# Reviewing a minibinder against thioredoxin

The target is thioredoxin, from the Terrabacteria group; the sequence may be one domain of the protein.

Target sequence: MIKHTTNLNEFNELIKEGTVLVDFFASWCGPCKMIGPVLEEIDANKETTASIVKVDVDQAREIAMQYRIQVIPTLILFKNGSAVKKESGFMNKSRLLDFIEK

Starting minibinder sequence, the first baseline: NPDEEKIKVIPGPEVTLIFVTVGSLKSIRRAIRKVYRIIKASGAKAIIIELTYVNEEGEETSSAVKLKPEISFEELEEILLRRFNSLKRLLQ

Predicted structure:
Amino acid sequence: MIKHTTNLNEFNELIKEGTVLVDFFASWCGPCKMIGPVLEEIDANKETTASIVKVDVDQAREIAMQYRIQVIPTLILFKNGSAVKKESGFMNKSRLLDFIEK
Amino acid sequence: NPDEEKIKVIPGPEVTLIFVTVGSLKSIRRAIRKVYRIIKASGAKAIIIELTYVNEEGEETSSAVKLKPEISFEELEEILLRRFNSLKRLLQ
């Protein structure tokens, strides 16, 4: 199940362990709206073991500031609390799965 | 034509939305100059730019930034050139 958070303490707990894909988005962002359905498909079909977390940068300013999110969508892959990959821009399903698993 | 930029503007009092589609360094540089003039003529409190890069195969990808209208030309150029290069790399 895809989790949404706006609270920094909750965010830190969500990324603390395992593999977590974080999608930074905003409601005004066209390409963000295109990624959302792709993430829902990946999650519904269990195509990754990674947890998926979505962060609305307008509602979660502290989180967005900490990671200096200036461009959306921005996707960050965390492993055991550490950011290991970052990419900004729309990615289709194949590219998203590669980003998560490779 | 990758050297021809496409720009669409949806003006508004709170936000002006600018859609930019480019395929080459030449087109992004021309787009930056046009976008700057649009920003400075705008009365909006914020500017949203959705930049789309299209490669030679017709694949495209996009990202968006929200900017203050007080932005300098040099800051805008730096941001949009970085976005262009990043989107281009994403499709490689």

The structures below are computed models, and every binding effect described is likewise a computational prediction, not a measurement.

## Strand 3, opposite Pro31

The first round scored the p.Glu50Ile variant; predicted verdict: detrimental, by a plain margin. Glu50 sits on the binder's strand 3, where its side chain lay against the target's Pro31, part of the Trp-Cys-Gly-Pro-Cys motif at thioredoxin's well-known redox site. Ile50 kept that contact, and the binder's Ala64 also came to rest on the target's Cys29. The contacts therefore don't account for the drop. What clearly went was a negative charge, and its loss may be what hurt. The baseline kept Glu50.

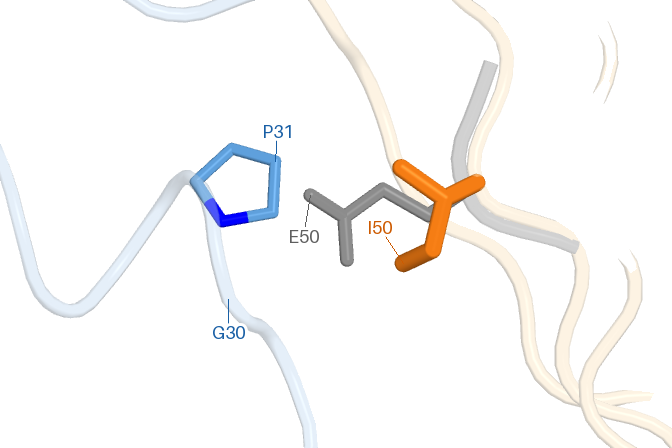
p.Glu50Ile beside the target's Gly30 and Pro31, with the old side chain in gray, the new one in orange and the target's residues in blue. Dashes in these pictures mark polar contacts in a single prediction; the description keeps to bonds found in a majority of the models.

In the next round, p.Glu50Phe was likely, relative to the baseline, to be strongly detrimental to binding the target. Where Glu50 had touched only Pro31, the aromatic ring spread over the target's Trp28, Cys29 and Pro31. Elsewhere, the binder's Val65 lost its contact with the target's Val71. On paper this is a greasy side chain meeting a greasy surface, yet the prediction fell a long way. A plausible reading is that the extra contact did not repay the lost charge and the bulk of the ring. The swap was dropped.

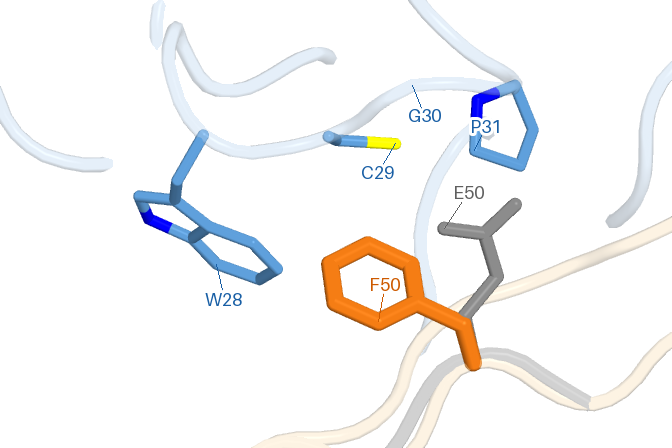
p.Glu50Phe beside the target's Trp28, Cys29, Gly30 and Pro31.

## Strand 4 and the end of helix 2

p.Ser63Gln — predicted call: no real difference. Ser63, on the binder's strand 4, was a small side chain that only grazed the target around Pro31, Val71, Ile72, Pro73 and Gly89. The longer Gln63 settled against the target's Val71 and Ser88, and its side chain hydrogen-bonded to the backbone of Ser88. In the baseline, the binder's Arg83 had made a hydrogen bond to that same backbone, and it now lost it. One polar contact seems to have been exchanged for another, which would fit a level result. The baseline stayed as it was, with Ser63.

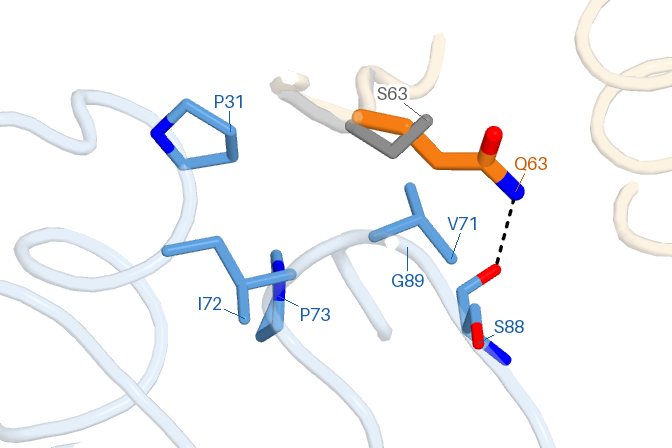
p.Ser63Gln beside the target's Pro31, Val71, Ile72, Pro73, Ser88 and Gly89.

Relative to the baseline, p.Leu90Val was predicted to weaken the association with the target by a large margin. Leu90 lies near the end of the binder's helix 2, where its side chain covered the target's Glu87, Gly89 and Met91 while its backbone hydrogen-bonded to the target's Arg95. Val90 kept the backbone bond and the contact with Glu87 but no longer reached Gly89 or Met91. The binder's Arg83 also lost its hydrogen bond to the backbone of Ser88. Valine is the smaller side chain, so lost nonpolar cover is the likely reason. Leu90 was retained.

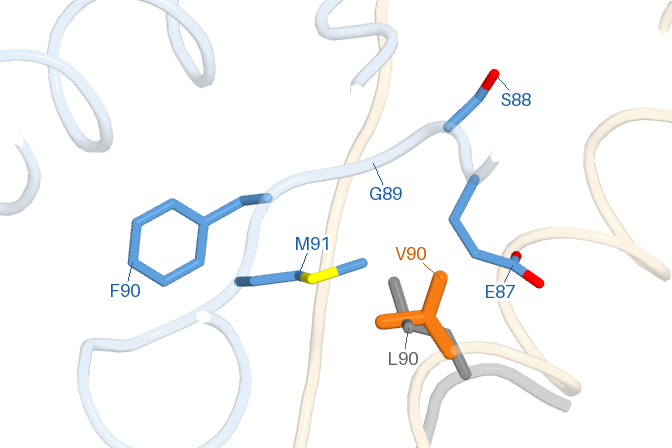
p.Leu90Val beside the target's Glu87, Ser88, Gly89, Phe90 and Met91.

The p.Glu59Asp swap was expected to weaken binding to the target, clearly though not drastically. Glu59 is on strand 4 of the binder and formed a salt bridge with the target's Arg95. Asp59 carries the same negative charge on a shorter side chain, and in the model it held no lasting contact with the target. The inference is one of reach: the right charge does little if it stops short of its partner. The baseline kept Glu59.

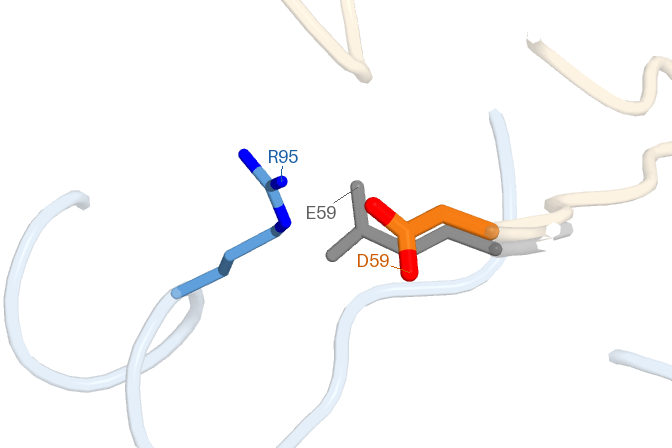
p.Glu59Asp beside the target's Arg95.

## Back to strand 3, and across the strand 4 face

Affinity annotation (p.Glu50Asn): a predicted decline from the baseline, plain in size. This swap returned to the strand 3 position facing Pro31, this time with a side chain that stays polar but is shorter and uncharged. Glu50 had rested firmly on the target's Pro31; Asn50 made only glancing contact with it. Losing both the charge and some of the length probably explains the result, though the model can't separate the two. Glu50 stayed in place.

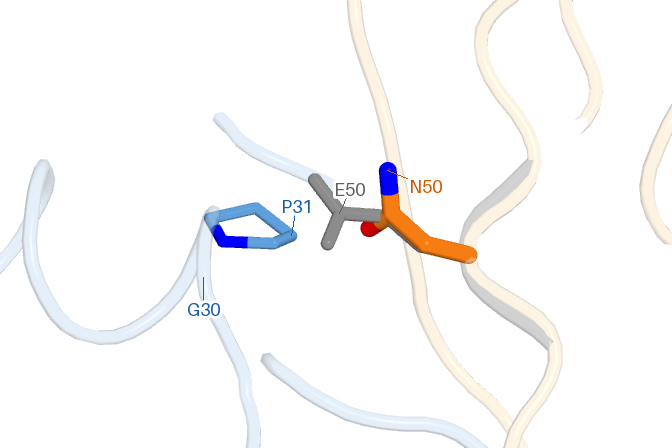
p.Glu50Asn beside the target's Gly30 and Pro31.

Next came p.Ala64Ser on strand 4, scored with a predicted verdict of detrimental, again by a plain margin. Ala64 touched the target's Trp28, and its backbone exchanged a hydrogen bond with the backbone of the target's Ile72. Ser64 preserved both and added a contact with Cys29, so nothing in the list of contacts explains the decline. One possibility is that the added hydroxyl is poorly suited to a spot beside a large aromatic side chain, where it found no hydrogen-bonding partner on the target. The baseline kept Ala64.

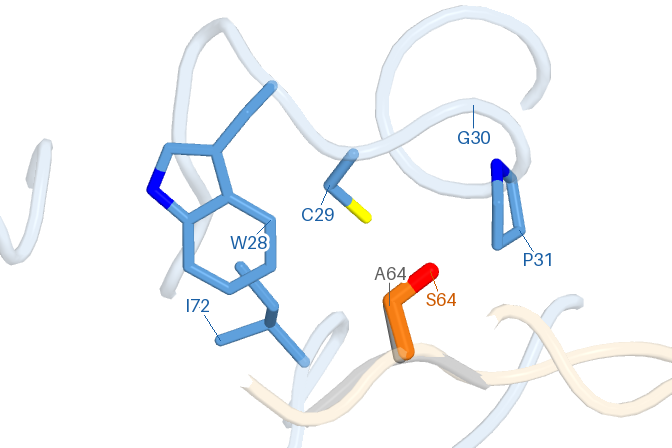
p.Ala64Ser beside the target's Trp28, Cys29, Gly30, Pro31 and Ile72.

p.Thr61Ile was likely, relative to the baseline, to be strongly detrimental to binding the target. On strand 4, the side chain of Thr61 hydrogen-bonded to the backbone of the target's Phe90. Isoleucine has no hydroxyl and cannot make that bond, and the model gave its side chain no placement worth trusting. The lost hydrogen bond is the simplest explanation, since a purely nonpolar side chain leaves the polar backbone at Phe90 without its partner. Thr61 remained.

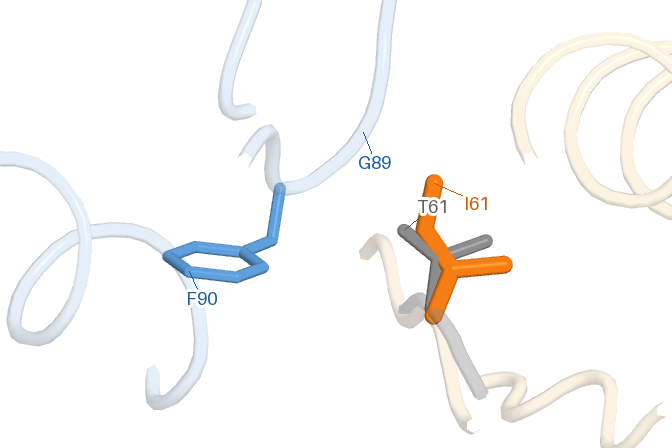
p.Thr61Ile beside the target's Gly89 and Phe90.

p.Lys66Phe — predicted call: far worse. Lys66, also on strand 4, lay along the target's Trp28. Phe66 held on to Trp28, added Gln70 and Ile72, and gained a backbone-to-backbone hydrogen bond with Gln70. Against that, the salt bridge between the binder's Glu59 and the target's Arg95 disappeared. The aromatic side chain touched more of the target and still came out well behind, which suggests that the positive charge of lysine matters here, with the broken salt bridge perhaps adding to the cost. The baseline kept Lys66.

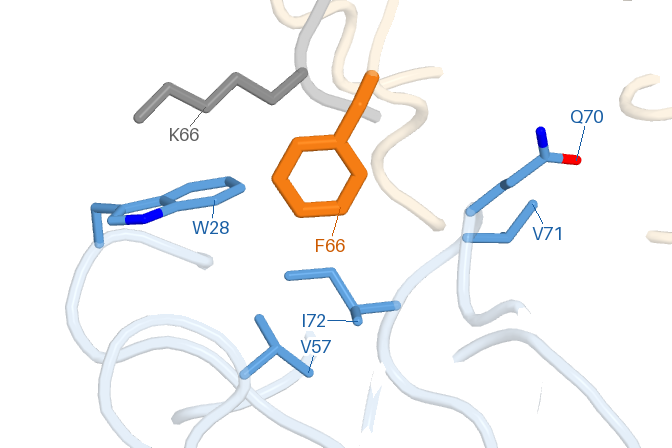
p.Lys66Phe beside the target's Trp28, Val57, Gln70, Val71 and Ile72.

Relative to the baseline, p.Glu50Leu was predicted to weaken the association with the target severely. Leu50 stayed against the target's Pro31 and added Cys29. At the same time, the binder's Glu59 lost its salt bridge with Arg95, and the binder's Lys66 came away from Trp28. As a nonpolar side chain close to glutamate in size, leucine removes the charge without much change in bulk, so the charge again looks important, although the disturbance elsewhere may account for part of the fall. Glu50 was kept.

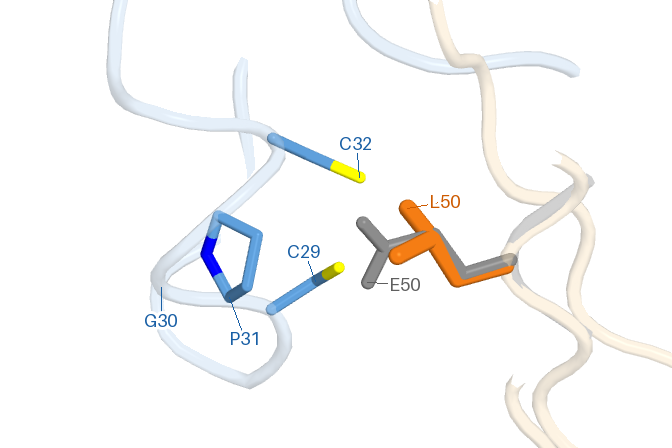
p.Glu50Leu beside the target's Cys29, Gly30, Pro31 and Cys32.

## Along helix 2

The p.Ile79Leu swap was predicted to strengthen binding to the target, by a plain margin. Ile79 sits on the binder's helix 2 and had no lasting contact with the target; Leu79 had none either. The two side chains are equally nonpolar and equal in size, differing only in how they branch. The effect may therefore come from within the binder, but the contacts neither show nor explain it. Leu79 was carried forward, and the baseline from here on includes it.

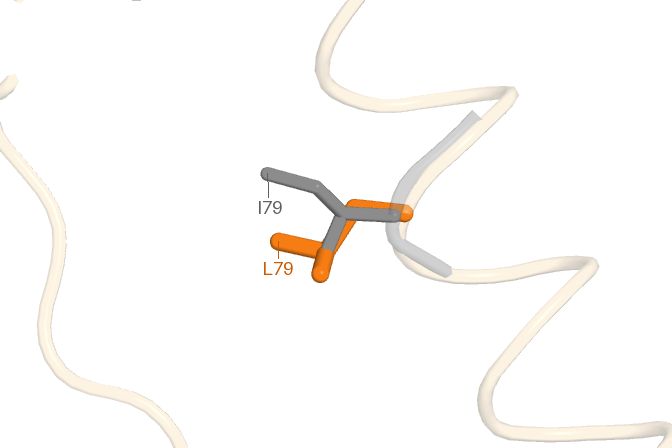
p.Ile79Leu on the binder's helix 2, with no target residue close enough to be drawn.

Affinity annotation (p.Leu91Gln): a large predicted decline from the baseline, which now had Leu79. Leu91 is close to the end of helix 2, and its recorded link to the target was a hydrogen bond from its own backbone to Arg95. Gln91 kept that bond, so the contacts don't explain the drop. The side chain did change from nonpolar to polar, and a need for a nonpolar group here is a reasonable guess. Leu91 was retained.

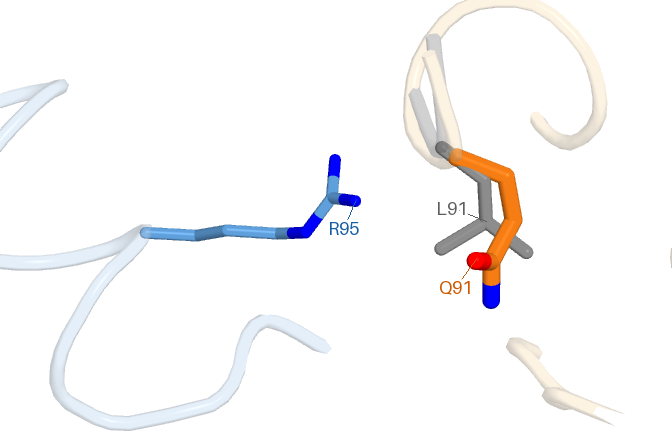
p.Leu91Gln beside the target's Arg95.

The same position was then scored as the p.Leu91Trp variant; predicted verdict: strongly detrimental. Trp91 laid its side chain against the target's Arg95, but the backbone hydrogen bond to that residue was gone. Tryptophan is largely nonpolar, so polarity is not the obvious fault this time. Its much greater size is, and it may have cost the backbone its bond. The baseline kept Leu91.

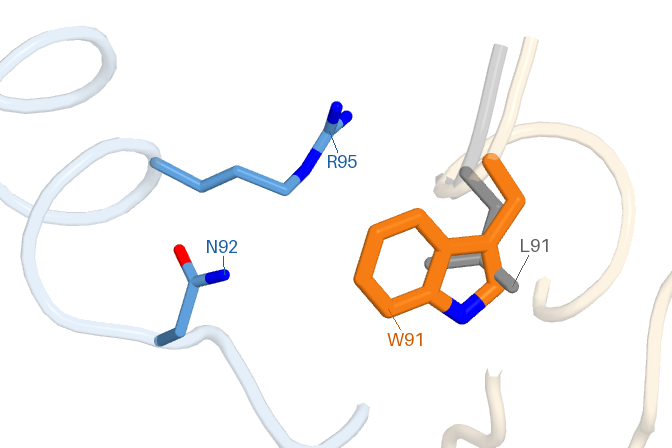
p.Leu91Trp beside the target's Asn92 and Arg95.

## Trp28 again, then the helix 2 face

p.Lys66His was likely, relative to the baseline, to be strongly detrimental to binding the target. In the baseline, Lys66 on strand 4 lay against the target's Trp28. For His66 the model offered no dependable position, so no contact can be credited to it. Histidine is shorter than lysine and mostly uncharged at neutral pH, and losing a long, positively charged side chain beside Trp28 is the likely cause. Lys66 stayed.

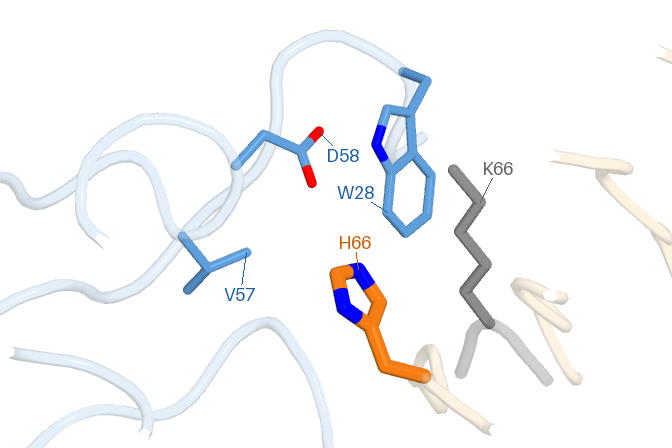
p.Lys66His beside the target's Trp28, Val57 and Asp58.

p.Arg83Met — predicted call: better, by a plain margin. Arg83, on helix 2, had lain against the target's Val71 while its side chain hydrogen-bonded to the backbone of Ser88. Met83 gave up that bond and kept Val71. Around it, the binder's Val65 and Leu79 came into contact with the target's Gln70, and Arg82 hydrogen-bonded to it, while Ala64 moved off Trp28. A nonpolar side chain is a natural match for Val71, and the new contacts at Gln70 may have helped. Met83 joined Leu79 in the baseline.

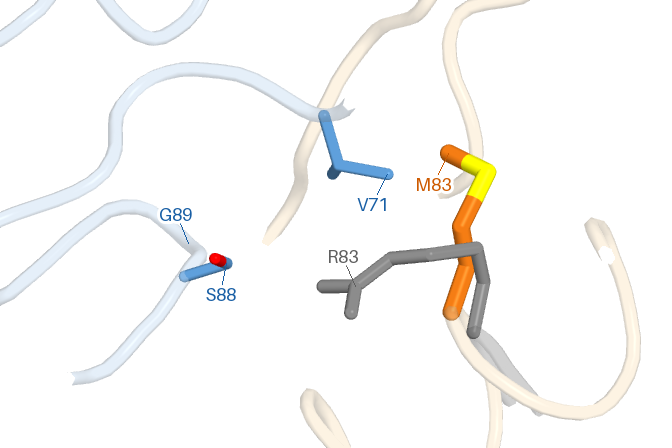
p.Arg83Met beside the target's Val71, Ser88 and Gly89.

Relative to this baseline, p.Ser86Asp was not expected to alter the association with the target to any real degree. Ser86, further along helix 2, only brushed the target's Ser88, and Asp86 did the same. The swap added a negative charge, but the model shows no partner for it on the target, which would fit the flat result. The baseline kept Ser86.

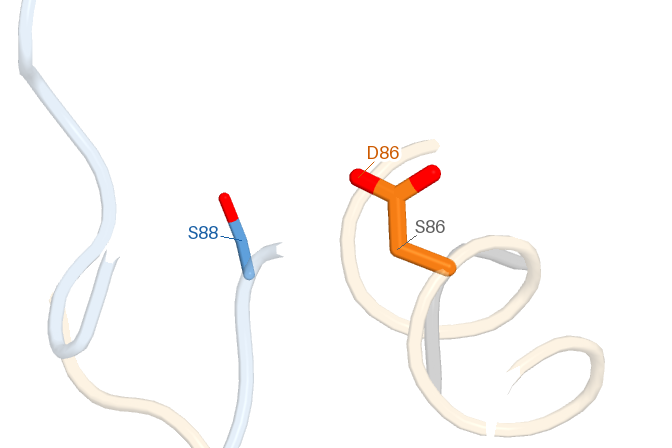
p.Ser86Asp beside the target's Ser88.

## The design that came through

The overall best is the starting minibinder carrying p.Ile79Leu/p.Arg83Met, predicted to bind far better than the start. Its modelled interface is a confident one, and it includes a salt bridge between the binder's Arg89 and the target's Glu87.

Final minibinder sequence: NPDEEKIKVIPGPEVTLIFVTVGSLKSIRRAIRKVYRIIKASGAKAIIIELTYVNEEGEETSSAVKLKPEISFEELEELLLRMFNSLKRLLQ

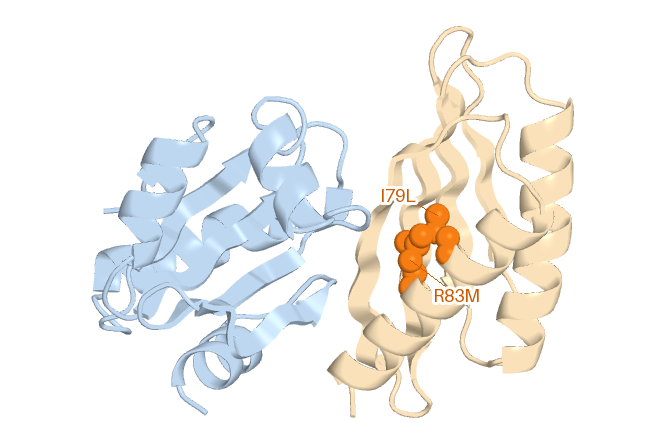
The whole final complex, with the target in pale blue, the binder in pale orange and the side chains that differ from the start as orange spheres.

## What this target wants from a binder

The predictions favor a strand 4 that keeps its polar and charged anchors. Position 59 needs a negative side chain long enough to reach the target's Arg95, and position 61 a hydroxyl for the backbone of Phe90. Position 66 favors lysine beside Trp28; neither an aromatic ring nor histidine replaced it. Position 64 favors a small, nonpolar alanine, while position 63 tolerated a longer polar side chain without gain.

On strand 3, glutamate at position 50 outdid every nonpolar or uncharged side chain tried opposite Pro31. Its charge is the common loss, though the model shows no partner for it.

On helix 2, leucine is favored at position 90, where it covers Glu87, Gly89 and Met91, and at position 91, where both a polar and a much larger side chain fared badly. Methionine suits position 83 against Val71, though it was tried only with Leu79 already present. Leucine at 79 helped before it touched the target at all, so that reason remains open. Position 86 seems indifferent.

The main thing to avoid is giving up a charge for more greasy contact around Trp28, Cys29 and Pro31: such swaps often touched more of the target and were still predicted to bind less well.